# Tuning a minibinder against peptide-methionine (S)-S-oxide reductase

The target is peptide-methionine (S)-S-oxide reductase from Pseudomonadota.

Target sequence: MAKAGFGGGCHWCTEGVFQALRGVAQVDQGFVQSDAPADTWSEGVIVTFDPSVVPLATLSEVHLRTHSAARARSPRSKYRSAIYIFEESQRPEAELAIDRFTDASGKPVHTLVLPFKGFRASDERYQNYYRTDPSRPFCRRYIDPKLDHIRRHFSELALPEAKPTVGEIDMKSEPGPVRASRTDRRSDRFCP

Starting binder sequence: MLTVEQVIDLIKKAPEDEPDMLDKIDALLESVYRNGTEEQQQELRDAFADDDMKLEMVEVALNQ

Predicted complex (target, then binder):
């Protein structure tokens, strides 16, 4: 298993995006710190993943396509656009993903590749924001379109849609690893 | 009925780390979207130009 961090937009949106991908074992949602000038706490996630299933370059591309990577931001922003590397050996792969996305989009990409220096988890009651209640107006209006984009453009990596119903106890006890019969349809208009 | 200035002020003061507050922000934006003039809509965009999450919420609300 490897680790990388991602920031750029609301950390609940970022959490939901990465939790929808095959090869992602864990998503820790909170605030991420790097070296000065990026030593402020900025919304983000730490992703634990199997690089033989999903490489860092692919995770980086998903991130770049699901947040406003072309918007210039201060490195001190609450929503700093960044890929956080845990080892300098990861830097070329993250930079390659940015270069490829820049070429494909034709726009400057302002996402930073930064060393990971610290993580602070959000309060426990705010973890798994999307999965806890996908019916929230925020989830339907702002997160669902990002997930639909993943299902359309990264279909080999997309997990089946999570169950939206809260309070059905027995459904959690038998979650199949593959649930192809639970495919759903969403708008894809929030691609950066 | 809240003015656009009052809506902007309420959104700027909202504690963003509370889940219910994001739904309240969405509802406040919808009230201007449904009843606002083009000038009021542009005022919303200008007010949140430096806040990526809130600007995204404004853009989504105005384009729905």
């Amino acid at each position: 298993m490897a680790k990388a961090g991602f920031g750029g937009g609301c950390h609940w949106c970022t959490e939901g995006v990465f939790q929808a991908l095959r090869g992602v074992a864990q998503v820790d949602q909170g605030f991420v710190q790097s070296d000065a000038p990026a030593d402020t706490w900025s919304e983000g996630v730490i992703v634990t993943f199997d690089p033989s299933v999903v490489p860092l370059a692919t995770l980086s591309e998903v991130h770049l396509r699901t947040h406003s990577a072309a918007r210039a931001r201060s490195p001190r922003s609450k929503y700093r656009s960044a890929i956080y590397i845990f080892e300098e050996s990861q830097r070329p792969e993250a930079e390659l993903a940015i270069d490829r996305f820049t070429d494909a989009s034709g726009k400057p990409v302002h996402t930073l590749v930064l060393p990971f220096k610290g993580f602070r988890a959000s309060d426990e009651r705010y973890q798994n924001y999307y999965r806890t209640d996908p019916s929230r107006p925020f989830c339907r209006r702002y997160i669902d379109p990002k997930l639909d984009h993943i299902r359309r453009h990264f279909s080999e990596l997309a997990l089946p849609e999570a169950k939206p119903t809260v309070g059905e106890i027995d459904m959690k006890s038998e979650p199949g690893p593959v649930r192809a019969s639970r495919t759903d349809r969403r708008s894809d208009r929030f691609c950066p | 009925m809240l003015t656009v200035e009052q809506v902007i002020d309420l959104i700027k003061k909202a504690p963003e780390d509370e889940p219910d507050m994001l739904d309240k922000i969405d509802a406040l934006l919808e009230s201007v979207y449904r009843n606002g003039t083009e000038e009021q809509q542009q005022e919303l965009r200008d007010a949140f130009a430096d806040d990526d999450m809130k600007l995204e919420m404004v853009e989504v609300a105005l384009n729905q």

All structures and all shifts in binding described here are computational predictions, untested by experiment.

## Trial 1: D23→K

With D23→K in its second helix, the binder is predicted to bind worse. Aspartate forms a salt bridge with target R136, rests against P137 and accepts a hydrogen bond from the backbone of F138. Lysine reverses the charge and cannot accept that bond, which may explain why the variant has no reliable placement on the target. The starting sequence remains the working design.

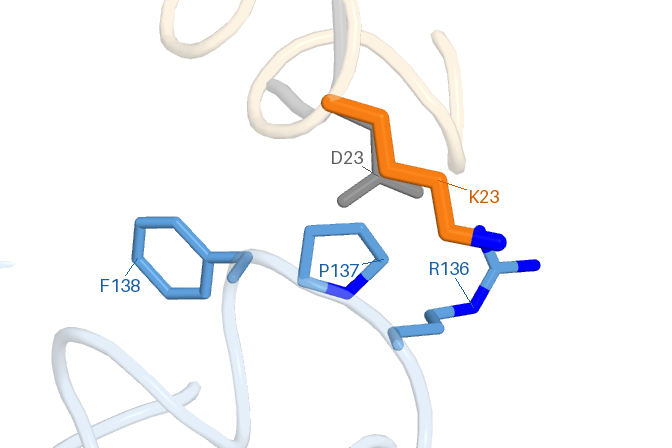
D23→K overlaid on the earlier pose, with the old side chain gray, the new one orange and target R136, P137 and F138 blue. Each close-up shows one of several predicted models, with close polar atoms joined by dashes; only those that persist from model to model count as bonds in the text.

## Trial 2: D26→R

One turn along the same helix, D26→R is predicted to weaken binding. The binder's aspartate lies against target R141 and Y142, pairing with the charge of the first and hydrogen bonding to the second. An arginine would probably be repelled by R141, although the variant's position is too uncertain to assign contacts. D26 stays.

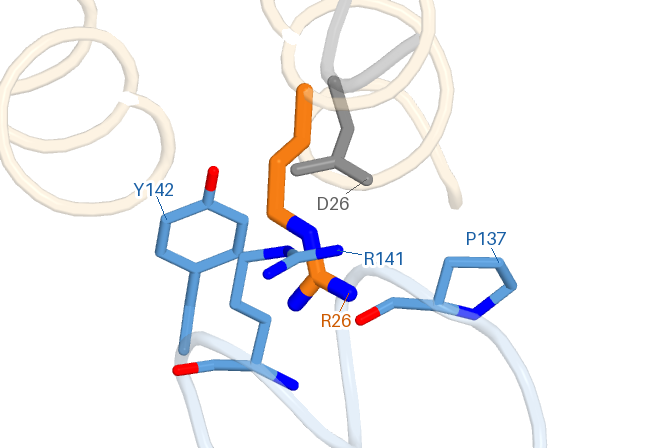
D26→R overlaid on the earlier pose, with target P137, R141 and Y142.

## Trial 3: A61→V

Predicted affinity increases greatly with A61→V in the binder's fourth helix. Alanine makes no lasting contact, whereas valine reaches target R141 and Y142. Its branched, nonpolar side chain plausibly fills space that a single methyl group leaves empty.

Elsewhere, binder P19 gains a backbone hydrogen bond with target Y129 and binder L55 meets target R71, while binder M57 loses its backbone hydrogen bond with target Y142. V61 enters the working design.

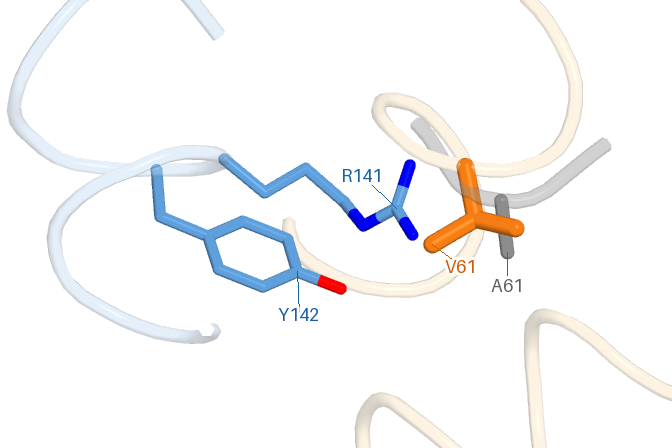
A61→V beside target R141 and Y142.

## Trial 4: D20→N

The change D20→N, in the binder's second helix, leaves predicted affinity about the same. The salt bridge from aspartate to target R136 becomes a hydrogen bond from asparagine. A neutral polar group of similar shape therefore seems an adequate partner for the arginine here. With no clear gain, the working design keeps D20.

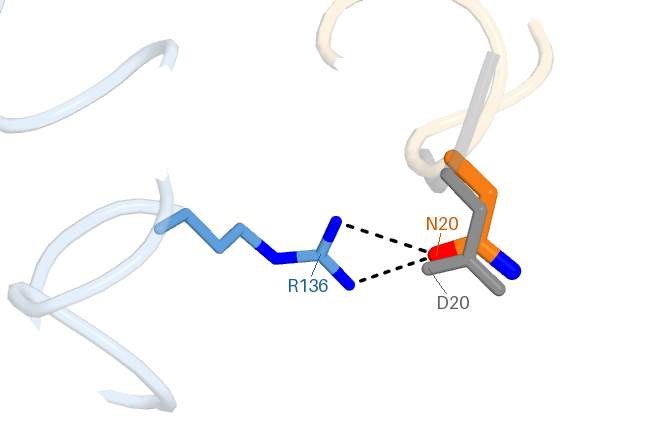
D20→N beside target R136.

## Trial 5: L22→M

The modelled interaction is essentially unchanged by L22→M in the binder's second helix. Leucine and methionine both nestle against the aromatic rings of target W12 and F138, although binder P19 loses a contact with W12 in the variant. This hydrophobic patch appears to accept either a branched or an unbranched chain. L22 is retained.

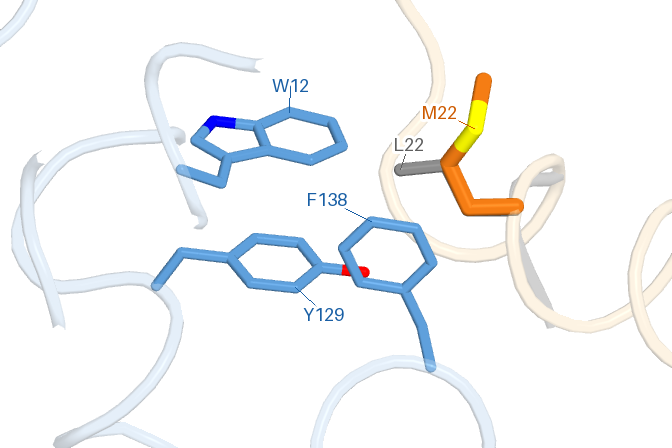
L22→M with target W12, Y129 and F138.

## Trial 6: D52→M

In a binder loop, D52→M makes little difference to predicted binding. Aspartate forms salt bridges with target R71 and R73 and lies against R73 and Y79. Methionine gives up the charge pairing but touches all of these residues. Meanwhile, target R71 gains a salt bridge with binder E59 and loses contact with binder L55. The gains and losses may cancel, and D52 stays.

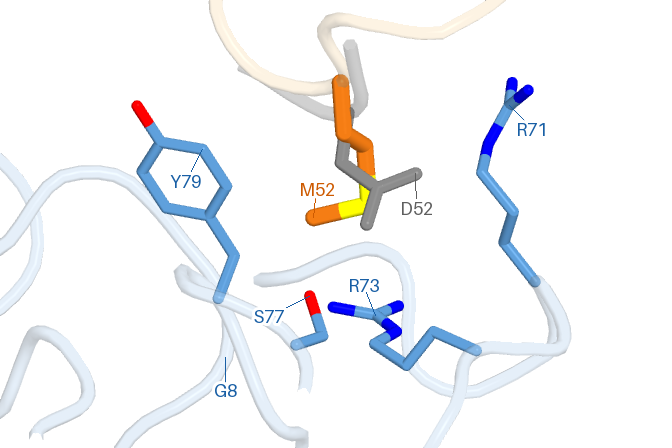
D52→M among target residues including R71, R73 and Y79.

## Trial 7: E30→K

Predicted affinity decreases sharply with E30→K in the binder's second helix. Glutamate forms a salt bridge with target R141. Lysine still touches that arginine but brings a positive charge close to it, and binder V61 loses its own contact with R141. Repulsion between like charges is the likely cause, and the change is discarded.

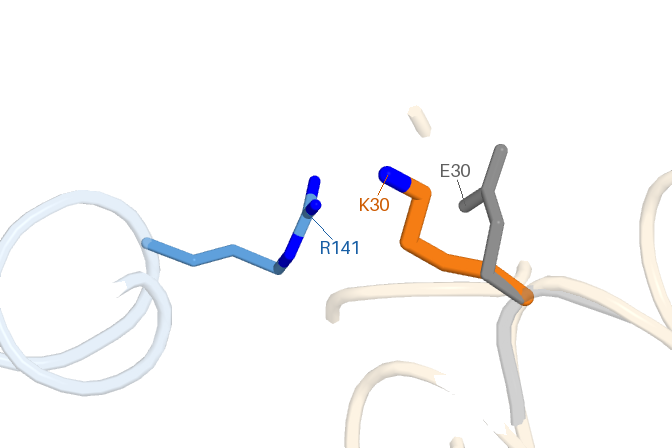
E30→K beside target R141, with the old binder overlaid on the new pose.

## Trial 8: D51→F

The loop change D51→F gives a binder that is predicted to bind much worse. Aspartate only grazes target Y79, and the variant with the bulky aromatic ring cannot be placed on the target with confidence. So slight an original contact does not explain so large an effect. The working design keeps D51.

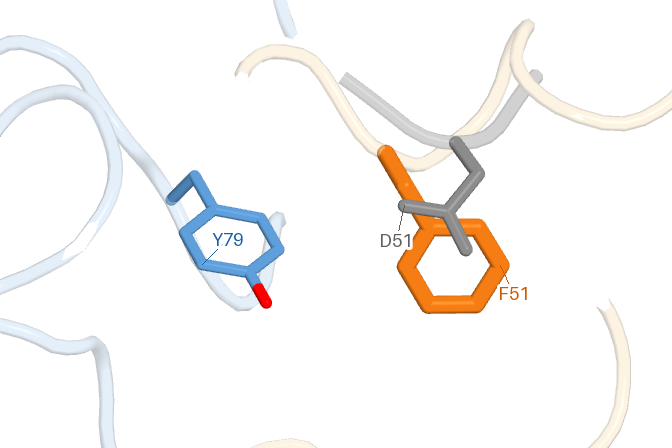
D51→F beside target Y79.

## Trial 9: D51→G

At the same binder position, D51→G makes the modelled interaction much weaker. Glycine removes the side chain that brushes target Y79, and again no dependable arrangement of the complex emerges. Bulk alone cannot account for both substitutions. Aspartate may help hold the loop in shape, as it often does in proteins, but the contacts do not establish this. D51 remains.

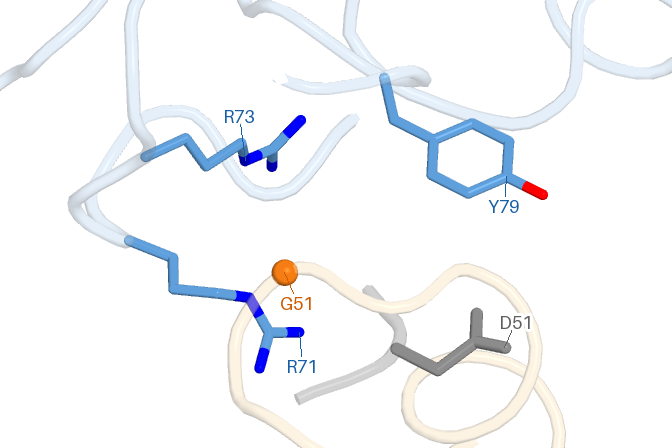
D51→G overlaid on the earlier pose, with target R71, R73 and Y79.

## Trial 10: E56→R

In the binder's fourth helix, E56→R is predicted to weaken binding greatly. Glutamate forms a salt bridge with target K146. The variant sits differently on the target, where its arginine touches C10, W12 and F138, hydrogen bonds to H11 and pairs with E43. Reversing the charge beside K146 probably disfavors the original arrangement, and the new contacts apparently do not compensate. E56 is kept.

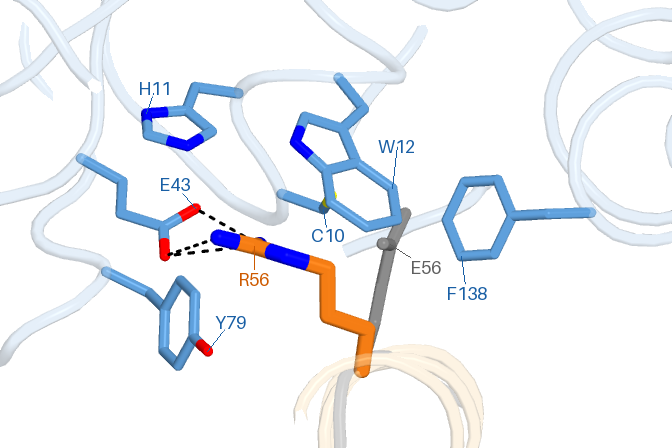
E56→R with target C10, H11, W12, E43 and F138, the old binder overlaid on the new pose.

## Trial 11: E30→D

Predicted affinity holds roughly steady with E30→D in the binder's second helix. Aspartate is one methylene group shorter than glutamate but preserves the salt bridge with target R141, suggesting some tolerance in reach. Binder L55 loses its contact with target R71 at no evident cost. The working design is unchanged.

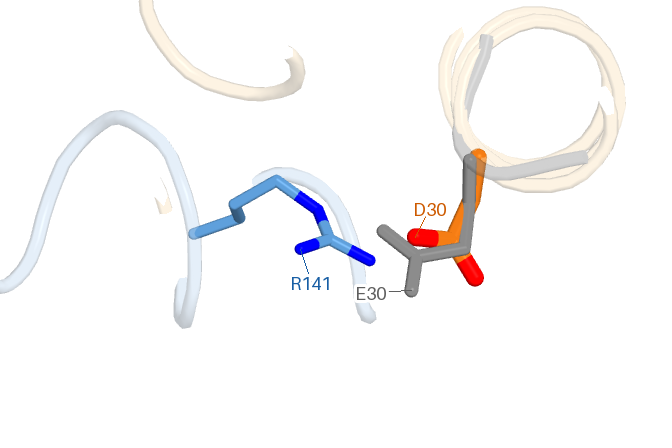
E30→D beside target R141.

## Trial 12: V60→T

With V60→T in its fourth helix, the binder is predicted to bind about equally well. Threonine has nearly the shape of valine, with a hydroxyl in place of one methyl group, and both sit against target R141 and Y142. Shape may matter more here than a wholly nonpolar surface. V60 stays.

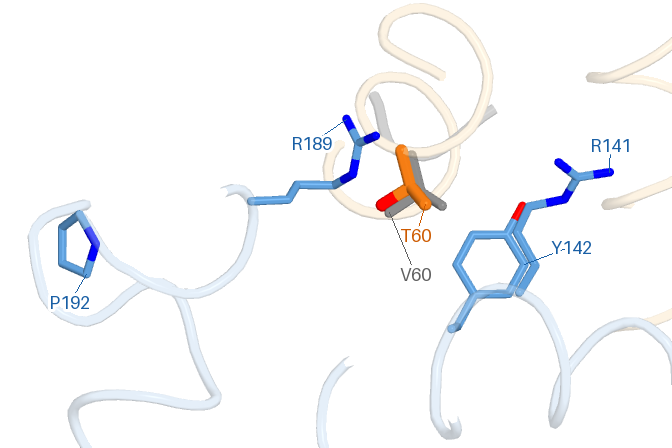
V60→T with target residues including R141 and Y142.

## Trial 13: D26→Y

The modelled interaction gets much weaker with D26→Y in the binder's second helix. Tyrosine replaces the compact carboxylate that forms a salt bridge with target R141 and a hydrogen bond with Y142. The variant has no trustworthy bound position, so its contacts are unknown. Loss of the negative charge is a plausible cause shared with D26→R, and the change is dropped.

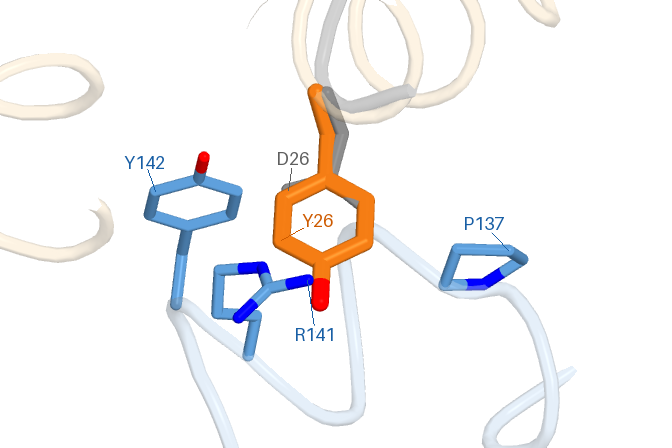
D26→Y overlaid on the earlier pose, with target P137, R141 and Y142.

## Trial 14: D23→H

Also in the binder's second helix, D23→H decreases predicted affinity steeply. Histidine, larger and mostly neutral, is a poor substitute for an aspartate that engages both target R136 and the backbone of F138. As with lysine, the complex cannot be modelled reliably. Both results suggest that this site depends on a small, negatively charged hydrogen bond acceptor. D23 is retained.

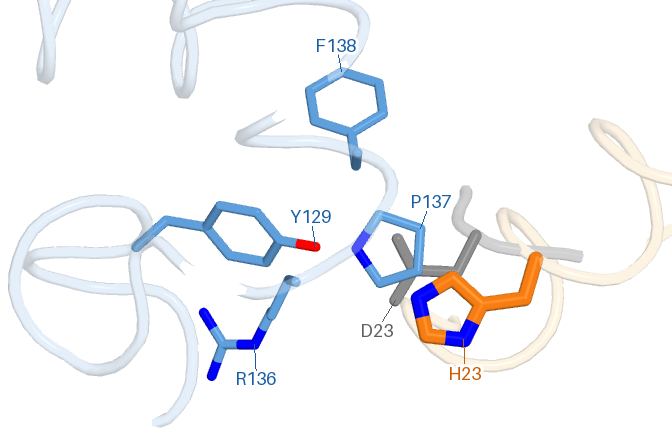
D23→H with target Y129, R136, P137 and F138.

## Trial 15: E30→M

The change E30→M, in the binder's second helix, is predicted to strengthen binding. Methionine gives up the salt bridge with target R141 and instead lies against that residue. Binder P19 gains a backbone hydrogen bond with target R136, while binder V61 loses contact with R141.

Arginine offers a hydrocarbon stem as well as a charge. A flexible, neutral chain may exploit that surface without the repulsion lysine brings or the cost of stripping water from an acid. M30 joins V61 in the working design.

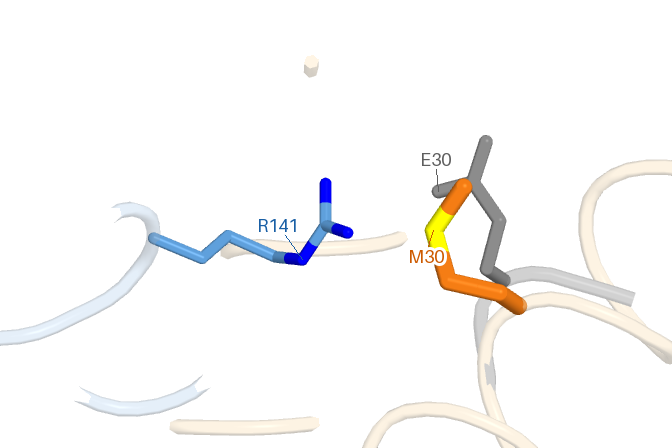
E30→M beside target R141.

## Trial 16: M30→F

At the same position, M30→F is predicted to bind worse than the new working design. Phenylalanine still touches target R141, but the backbone hydrogen bond between binder P19 and target R136 disappears. Hydrophobicity alone seems insufficient, perhaps because a rigid ring adapts to the arginine less readily than methionine does. M30 stays.

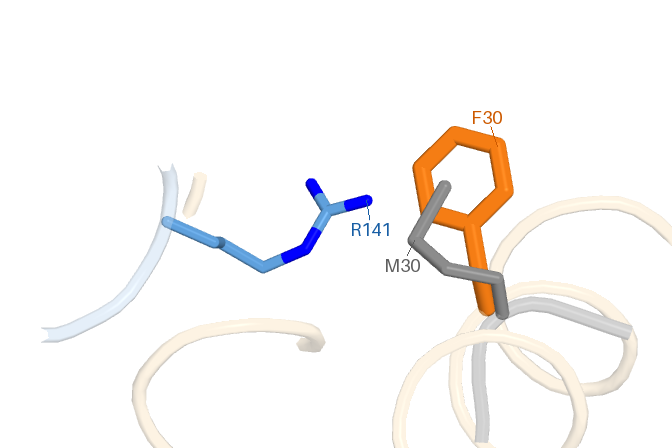
M30→F beside target R141.

## Trial 17: E16→W

Predicted affinity decreases with E16→W in a binder loop. Glutamate forms a salt bridge with target K78, whereas tryptophan finds no consistent partner. Binder D52 also loses its contact with target Y79. The large ring apparently offers nothing in return for the lost charge pair, so E16 is kept.

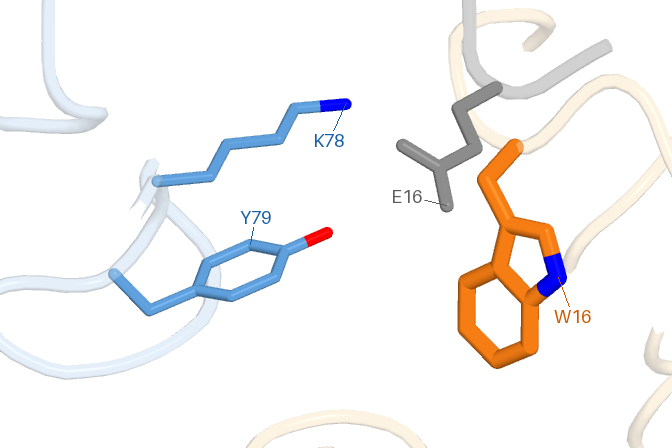
E16→W with target K78 and Y79.

## Trial 18: D26→S

In the binder's second helix, D26→S makes the modelled interaction far weaker. Serine still hydrogen bonds to target R141 and touches Y142, but it lacks aspartate's salt bridge to the former and hydrogen bond to the latter. Because small serine fares poorly along with arginine and tyrosine, the missing carboxylate is a likelier common explanation than crowding. D26 remains.

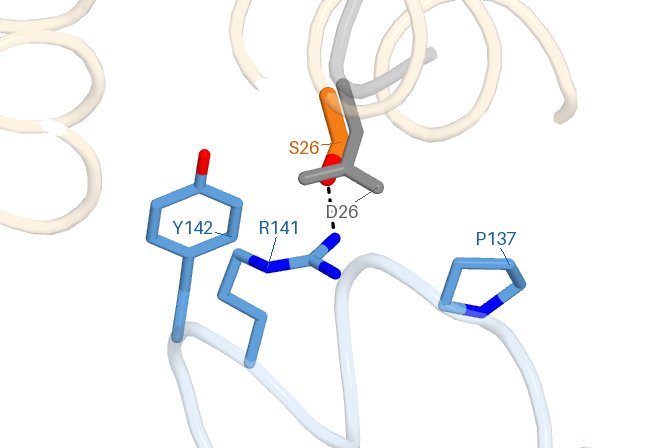
D26→S with target P137, R141 and Y142.

## The resulting design

The best design overall carries A61→V and E30→M. It is predicted to bind far better than the starting binder, and its interface is modelled with confidence.

Final binder sequence: MLTVEQVIDLIKKAPEDEPDMLDKIDALLMSVYRNGTEEQQQELRDAFADDDMKLEMVEVVLNQ

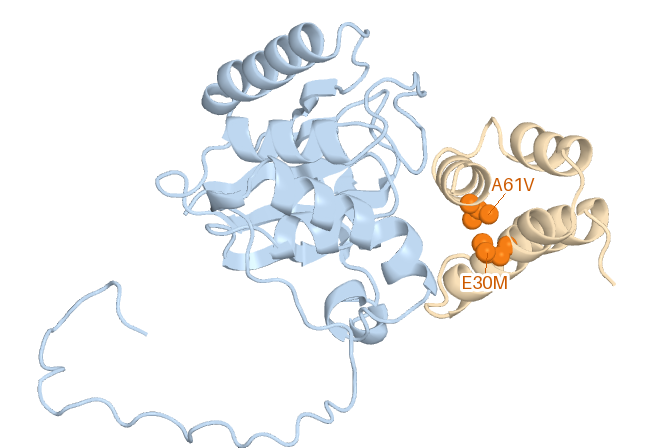
The final complex, with the target pale blue, the binder pale orange and the changed side chains, M30 and V61, as orange spheres.

## What this target wants from a binder

The predictions favor acidic side chains at particular points on this positively charged site. The clearest are binder D23, facing target R136 and the F138 backbone, and binder D26, facing target R141 and Y142. Glutamate is favored at binder positions 56 and 16, opposite target K146 and K78 respectively. Binder D51 is also preferred, for reasons its contacts leave unexplained.

Around target R141 and Y142, the models reward nonpolar side chains of moderate size, namely valine at binder position 61 and flexible methionine at 30. Other binder positions appear more tolerant: 20 accepts aspartate or asparagine, 22 leucine or methionine, 52 aspartate or methionine, and 60 valine or threonine. Binder P19, M53 and M57 add contacts with the target's aromatic rings, but no trial tests them.

The predictions disfavor positive charges at binder positions 23, 26, 30 and 56, glycine at 51, and the aromatic replacements tried at 16, 23, 26, 30 and 51. Overall, they favor preserving the central carboxylates and adding well-fitting nonpolar contact beside them.